# Minibinder design review: kinesin light chain

The target is kinesin light chain from Triparma, possibly a single domain of it.

Target sequence: MGYNELRSCKGKRGRVRNRLHVREAFGEENVVTLNTLNQLGCRLQENGELEESRKVKERCLAGQERVLGEDHKDTLATVMNLGAVYHELEDYEKALEYYERALKGYEKTLGRTHPSTLDTVMNIATVYMDGLKDFGKAE

Starting binder: MSRKEMMRKARKVVKLLKILKIRIEEAGDEDLDDLSERFDRMWKELEEVKEEMEEEEEEEEEE

Folding the sequences together gives this model.
């Protein structure tokens, strides 16, 4: 048994695991992948850990953009979810930025009347409405 | 937030709600009943905010 054989096996396993990890993100077994990151972000959001949820979802989005593309259904869903997290953080400018990106993507890929598209329009309106209600209460 | 900025946001809400109403009607899908209820509630809330703004304006201008 030679030293070169051990290095070859070790490097081979490392590369195979990395490729398998990426494939399992879209397959059946690797729940640590992009979908798991999104689910973790949602659970952090439910626990009130909004900044950590944002960080996790942004990591998820970056991976989805590279692997799936900016207009992929799952990528746009993560964009939408980030809008919601920023909305809860009361960063209305960022929330609108993400929601408007999601709206453009959904209109392009699903059409103007698809439920996902309509939900996004409603969420944008909700952000503006929340800003108005805050103003009314402050006076 | 200034009164001008507030009015700008109110106009955006009105515009978005009008777009939403048209698109919901065009869709004709039962899955949109929940969204339609959210629409109606927001429209009512918007009218309440408008009335509050008009009342405050009258108080500020009253001698």
């Amino acid at each position: 048994m030679g030293y070169n054989e051990l290095r070859s096996c070790k490097g081979k396993r490392g590369r195979v695991r990395n490729r398998l990890h990426v494939r399992e993100a879209f397959g059946e077994e690797n729940v640590v992948t992009l979908n798991t990151l999104n689910q973790l972000g949602c659970r952090l959001q439910e626990n009130g850990e909004l900044e950590e949820s944002r960080k996790v979802k942004e990591r998820c989005l970056a991976g989805q953009e590279r692997v799936l593309g900016e207009d992929h259904k799952d990528t746009l869903a993560t964009v939408m979810n980030l809008g919601a997290v920023y909305h809860e953080l009361e960063d209305y400018e960022k929330a609108l930025e993400y929601y408007e990106r999601a709206l453009k993507g959904y209109e392009k890929t699903l059409g103007r009347t698809h439920p996902s598209t309509l939900d996004t329009v409603m969420n944008i309106a909700t952000v503006y409405m929340d800003g108005l209600k805050d103003f009314g209460k402050a006076e | 937030m200034s009164r001008k900025e507030m009015m700008r946001k109110a106009r955006k809400v009105v515009k978005l709600l009008k777009i939403l109403k048209i698109r919901i009607e065009e869709a004709g899908d039962e899955d949109l009943d929940d969204l339609s209820e959210r629409f109606d509630r927001m429209w009512k809330e918007l009218e309440e905010v408008k009335e509050e703004m008009e009342e405050e304006e009258e108080e500020e201008e009253e001698e």

Every structure and binding outcome described here is a computational prediction, not a measurement.

## L17->F

With L17->F, predicted binding is sharply reduced from the start, which remains the working design. Binder L17, on helix 1, only grazes target A125, and the variant has no reliable placement. The larger ring may not fit beside the interface.

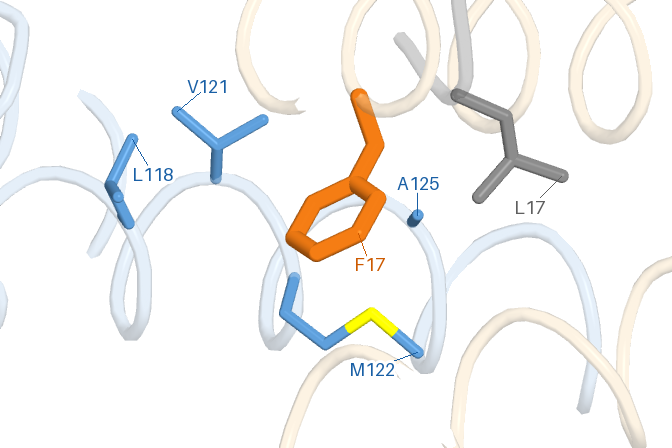
L17->F overlaid on the earlier pose near target L118, V121, M122 and A125, with the old side chain gray, the new one orange and target residues blue. Throughout, dashed lines are the polar contacts of just the one model drawn; a bond that most other predictions lack is treated as absent in the text.

## L20->E + A27->E + L35->I

L20->E + A27->E + L35->I scores far below the working design and yields no dependable complex. Binder L20 normally rests against target L118, V121 and M122, L35 joins it from helix 2, and A27 brushes target T113. Burying a charge at position 20 is a likely cost, though no change is isolated.

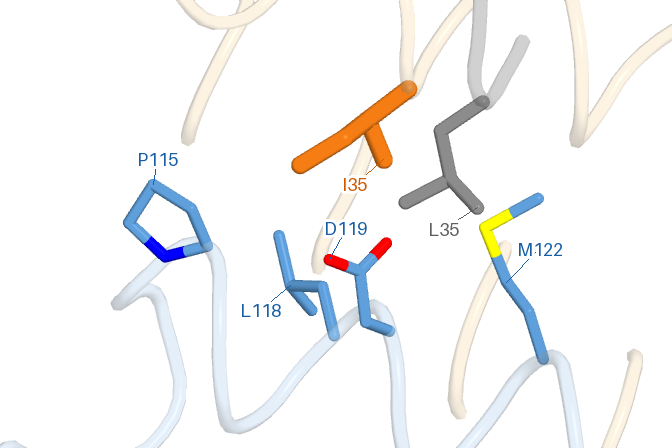
L35->I beside target P115, L118, D119 and M122.

## M42->S

Predicted affinity falls steeply with M42->S. Binder M42 reaches from helix 2 to target M122, A125, T126 and M129. The variant cannot be placed with confidence, probably because short, polar serine leaves this mostly hydrophobic site unfilled.

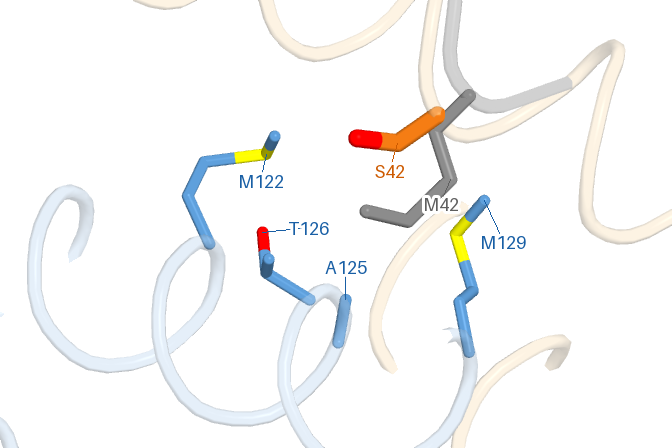
M42->S among target M122, A125, T126 and M129.

## M6->K + R23->Q + L35->F

M6->K + R23->Q + L35->F is predicted to bind far worse, with no settled binding mode. It puts a charge where binder M6 meets target L132 and F135, removes the salt bridge from R23 to target E107, and adds bulk against target L118 and M122. Any of these could be responsible.

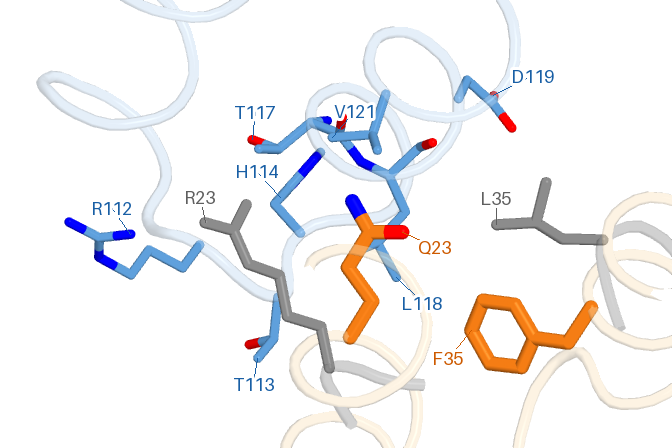
R23->Q + L35->F overlaid on the earlier pose near target R112, T113, L118 and D119.

## L32->M + M42->L + E56->I

Predicted binding is greatly reduced by L32->M + M42->L + E56->I. In the working design, loop residue L32 lies against target P115 and L118, and E56 sits near the like charge of target E139. Relieving that repulsion may be outweighed by a poorer fit at 32 or 42, but the variant's placement is too uncertain to tell.

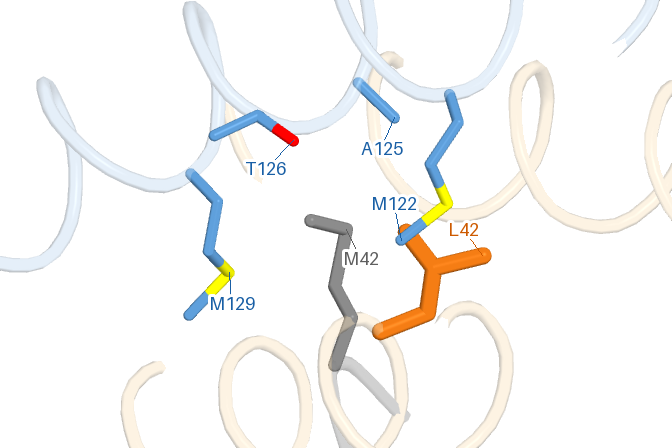
M42->L overlaid on the earlier pose among target M122, A125, T126 and M129.

## K12->R

K12->R scores far below the working design. Binder K12, on helix 1, lies along target Y128. Arginine keeps the charge but has a broader tip, and the variant gives no credible complex. The contacts do not explain so large a loss.

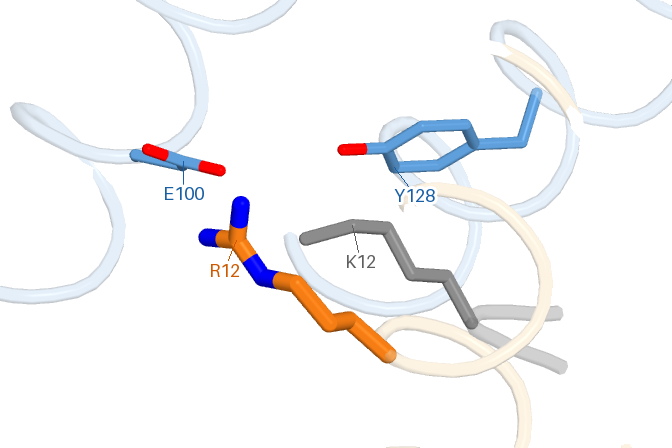
K12->R near target E100 and Y128.

## K12->Y + E45->Q + E56->D

With K12->Y + E45->Q + E56->D, predicted affinity falls sharply and the binder's position becomes uncertain. A ring replaces the lysine beside target Y128, helix 2 loses the salt bridge from E45 to target K133, and the acid near target E139 shortens. Their effects cannot be separated.

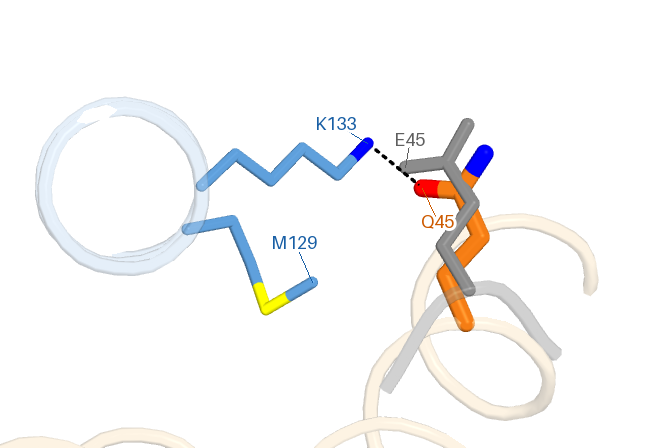
E45->Q beside target M129 and K133.

## L16->V + R38->F + E56->P

L16->V + R38->F + E56->P is predicted to bind worse. Binder L16 contacts target I124, A125 and Y128, while R38 leans on target M122 and hydrogen-bonds to N123. None of the replacements holds a steady contact, and proline may disturb helix 2. The binder shifts, gaining contacts to target L132 through R3 and M7 but losing others, including that of K12 with target Y128.

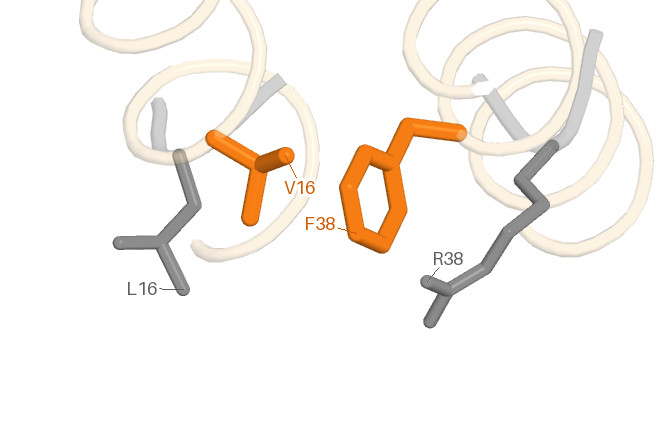
L16->V + R38->F with the old binder overlaid on the new pose and no target residue close enough to draw.

## V13->I + F39->R + L46->V

Predicted binding is reduced with V13->I + F39->R + L46->V, and the binder docks differently. Position 13 leaves target Y128 and M129, and position 46 moves from target M129 to M122. Where F39 only skimmed target M122, R39 meets target L132 and F135 and hydrogen-bonds to the L132 backbone. These new contacts apparently fail to compensate for the original arrangement.

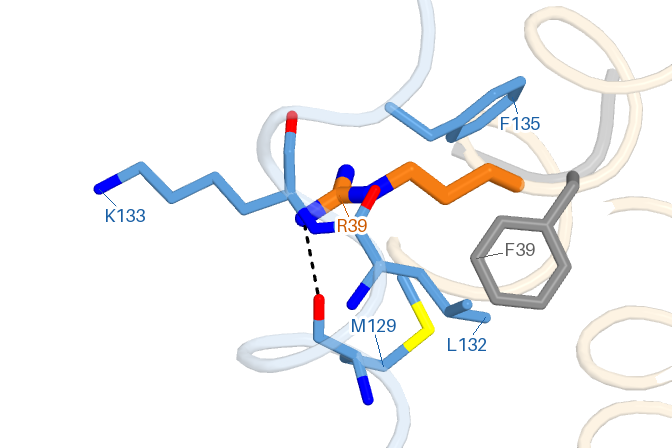
F39->R near target M129, L132, K133 and F135, with the old binder overlaid on the new pose.

## L16->I

With L16->I, predicted binding is improved, and this variant becomes the working design. On helix 1, I16 keeps target Y128 but gives up leucine's close contact with I124 and A125. Binder K9 also loses target Y128, and V49 loses target M129. The contacts do not explain the gain, though isoleucine's shape may seat the helix better.

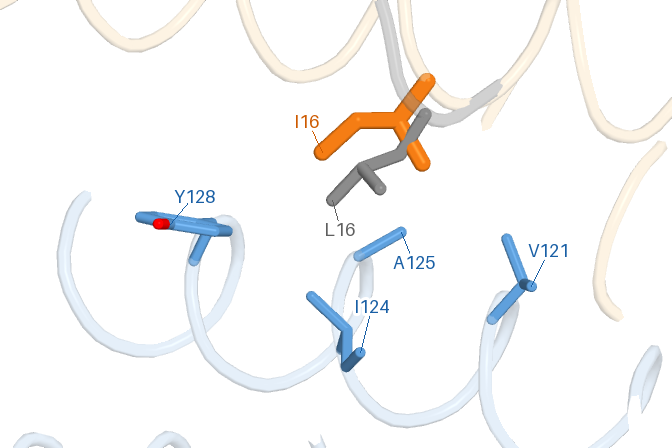
L16->I beside target V121, I124, A125 and Y128.

## R38->S

R38->S scores far below the new working design. There, binder R38 lies over target M122 and hydrogen-bonds to N123 and T126. Serine is probably too short for either role, and no reliable complex emerges.

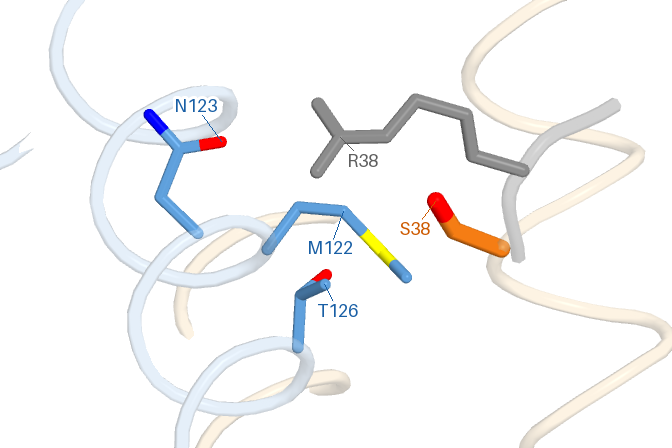
R38->S overlaid on the earlier pose near target M122, N123 and T126.

## V13->I

Predicted affinity falls steeply with V13->I alone. Binder V13 sits against target Y128, and the variant finds no trustworthy placement. This loss, consistent with the earlier variant containing I13, suggests little room for an extra carbon.

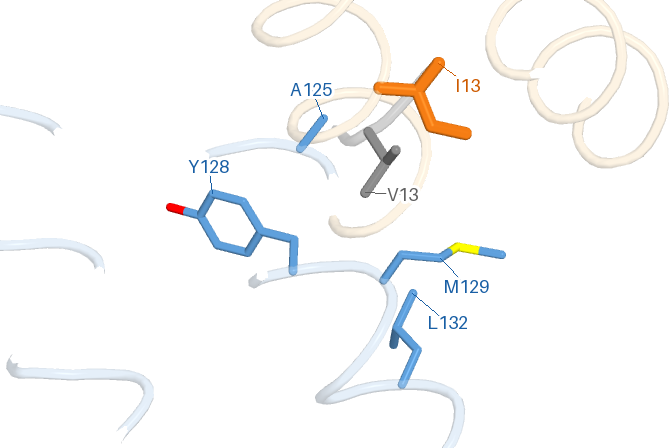
V13->I overlaid on the earlier pose near target A125, Y128, M129 and L132.

## K15->R + A27->S + E45->D

K15->R + A27->S + E45->D is predicted to bind much worse. Binder position 15 has no steady contact before or after, and position 27 loses only glancing ones. E45 lies against target M129 and pairs with K133, whereas the shorter D45 scarcely reaches either. That lost reach is a plausible cause, despite a new salt bridge from binder R38 to target D119.

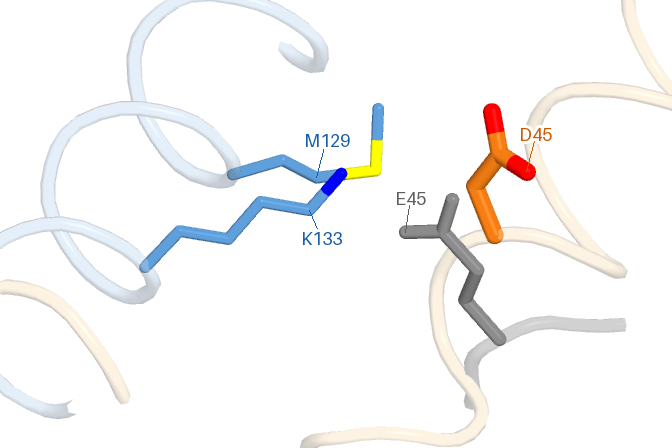
E45->D beside target M129 and K133.

## L20->A + L32->M + E45->V

Predicted binding is heavily reduced by L20->A + L32->M + E45->V, leaving no well-defined complex. Alanine removes most of the side chain covering target L118, V121 and M122, methionine alters the loop contact at target P115 and L118, and valine cannot pair with target K133. Each may contribute.

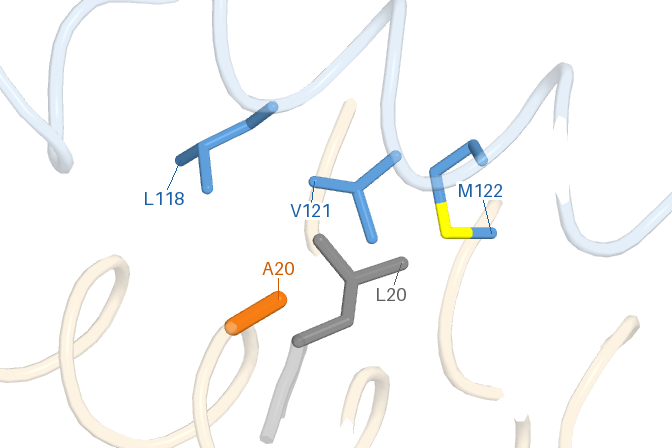
L20->A beside target L118, V121 and M122.

## M1->Y + A10->W + E45->Q

Predicted affinity rises with M1->Y + A10->W + E45->Q, and all three changes join I16 in the working design. Binder W10 rests on target L132, which alanine hardly reached. Q45 stays against target M129 and exchanges the K133 salt bridge for a hydrogen bond. Y1 touches target F135 less than methionine did, but binder E5 and K9 now meet that ring, and M6 reaches target G136. Broader coverage here may explain the gain, though this variant isolates no single change.

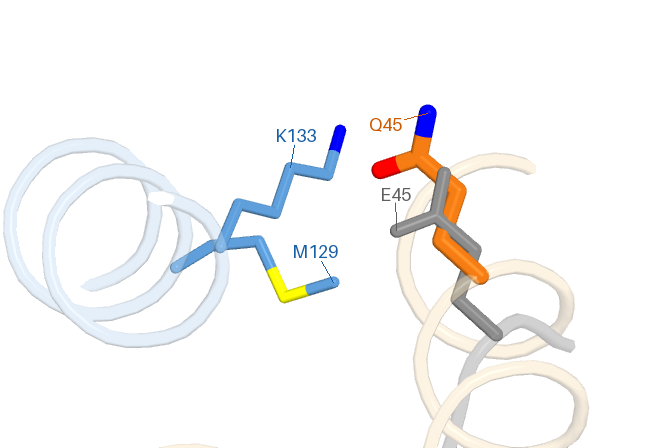
E45->Q with target M129 and K133.

## E30->L + Q45->S + L46->M

E30->L + Q45->S + L46->M scores far below the working design. Binder loop position 30 remains marginal near target P115, and M46 keeps leucine's contact with target M129. S45, however, loses the hydrogen bond to target K133 and only brushes M129. Binder V13 and M42 also lose target M129 and A125, respectively, suggesting a looser interface even though R38 gains a salt bridge to target D119.

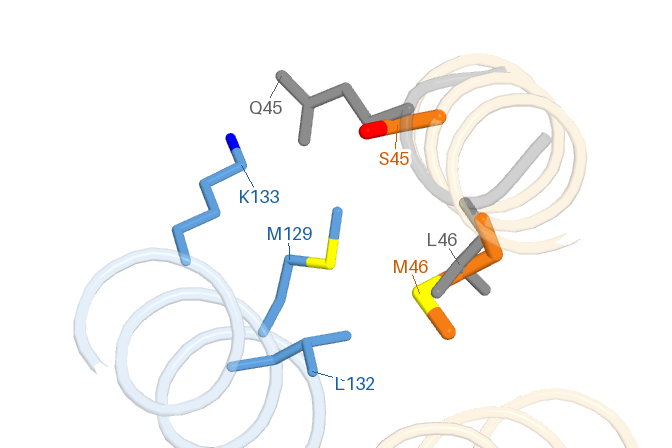
Q45->S + L46->M near target M129, L132 and K133.

## Y1->M

The reversion Y1->M is predicted to bind worse, so tyrosine stays. Methionine restores closer contact with target F135, but binder M6 loses target G136 and V13 loses target M129. This isolates a benefit of Y1, perhaps an indirect one on how helix 1 sits.

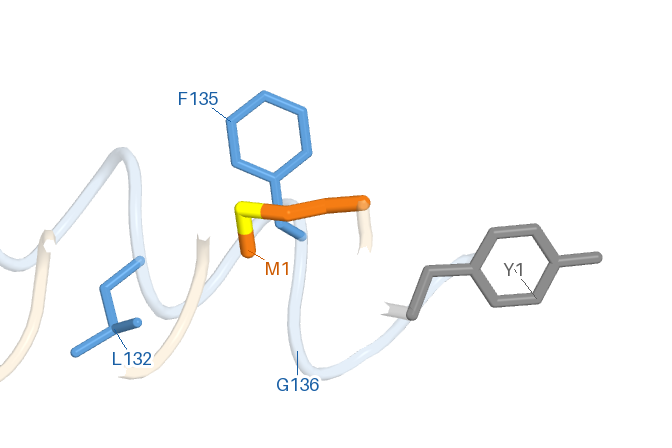
Y1->M near target L132, F135 and G136, with the old binder overlaid on the new pose.

## L35->A

With L35->A, predicted binding is sharply reduced. Binder L35 covers target L118 and M122 from helix 2, and the variant has no dependable placement. Alanine probably offers this patch too little hydrophobic surface.

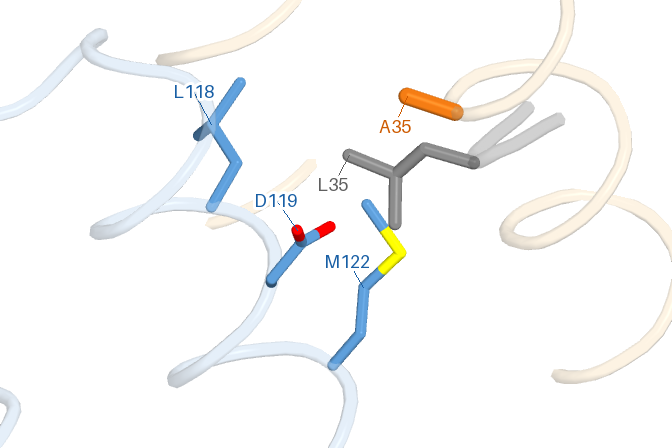
L35->A beside target L118, D119 and M122.

## L17->N + R23->M + L32->T

L17->N + R23->M + L32->T is predicted to bind far worse, with no convincing docking. Binder R23 lies against target R112 and L118 and pairs with E107. Methionine removes the like charge near R112 but also that salt bridge. The other changes make the binder more polar near target M122, A125 and L118, so the cause remains unresolved.

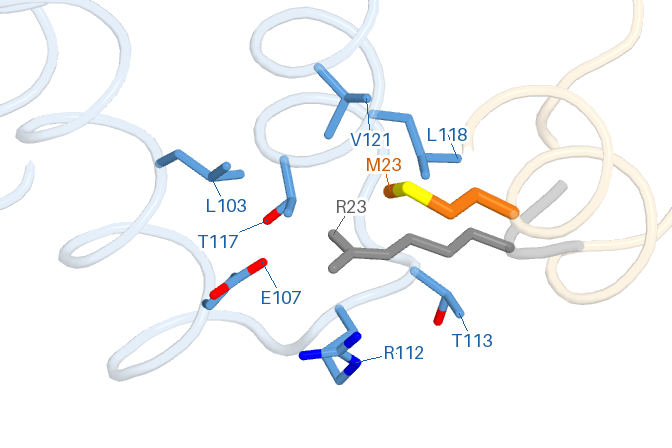
R23->M overlaid on the earlier pose near target L103, E107, R112 and L118.

## The resulting design

The best design carries M1->Y + A10->W + L16->I + E45->Q. It is predicted to bind better than the start, with a confidently modelled interface.

Final binder: YSRKEMMRKWRKVVKILKILKIRIEEAGDEDLDDLSERFDRMWKQLEEVKEEMEEEEEEEEEE

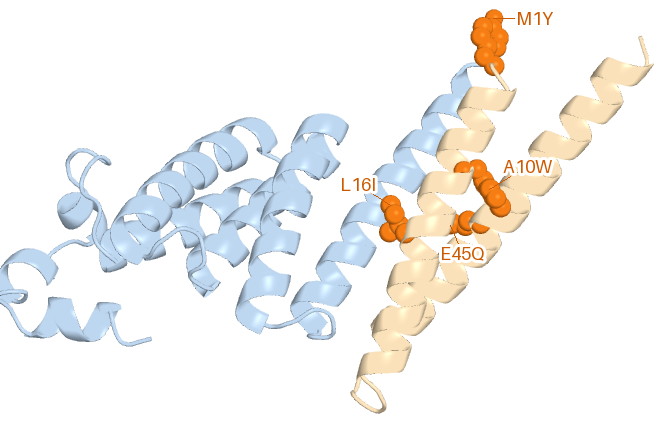
The whole final complex, with the target pale blue, the binder pale orange and side chains that differ from the start as orange spheres.

## What this target wants from a binder

The predictions favor two helices covering the target's largely hydrophobic surface from L118 to F135. Binder L20, L32 and L35 supply aliphatic side chains around target L118, and flexible M42 spans target M122 to M129. Binder K12, V13 and I16 surround target Y128, and L46 meets target M129. Binder E5, M6, K9 and W10 cover the region of target L132 and F135. Single changes support isoleucine at 16 and tyrosine at 1, while W10 and Q45 are supported only in combination.

At the edges, the predictions favor long polar side chains: binder R23 for target E107, R38 for target N123, and glutamine or glutamate at 45 for target K133. Reach appears to matter more than charge at 45.

They disfavor cutting back binder L35, R38 or M42 to small residues, and even modest enlargement in K12->R, V13->I or L17->F. Charging or shrinking L20, neutralizing R23 and shortening position 45 also look best avoided, although that evidence comes only from combined changes.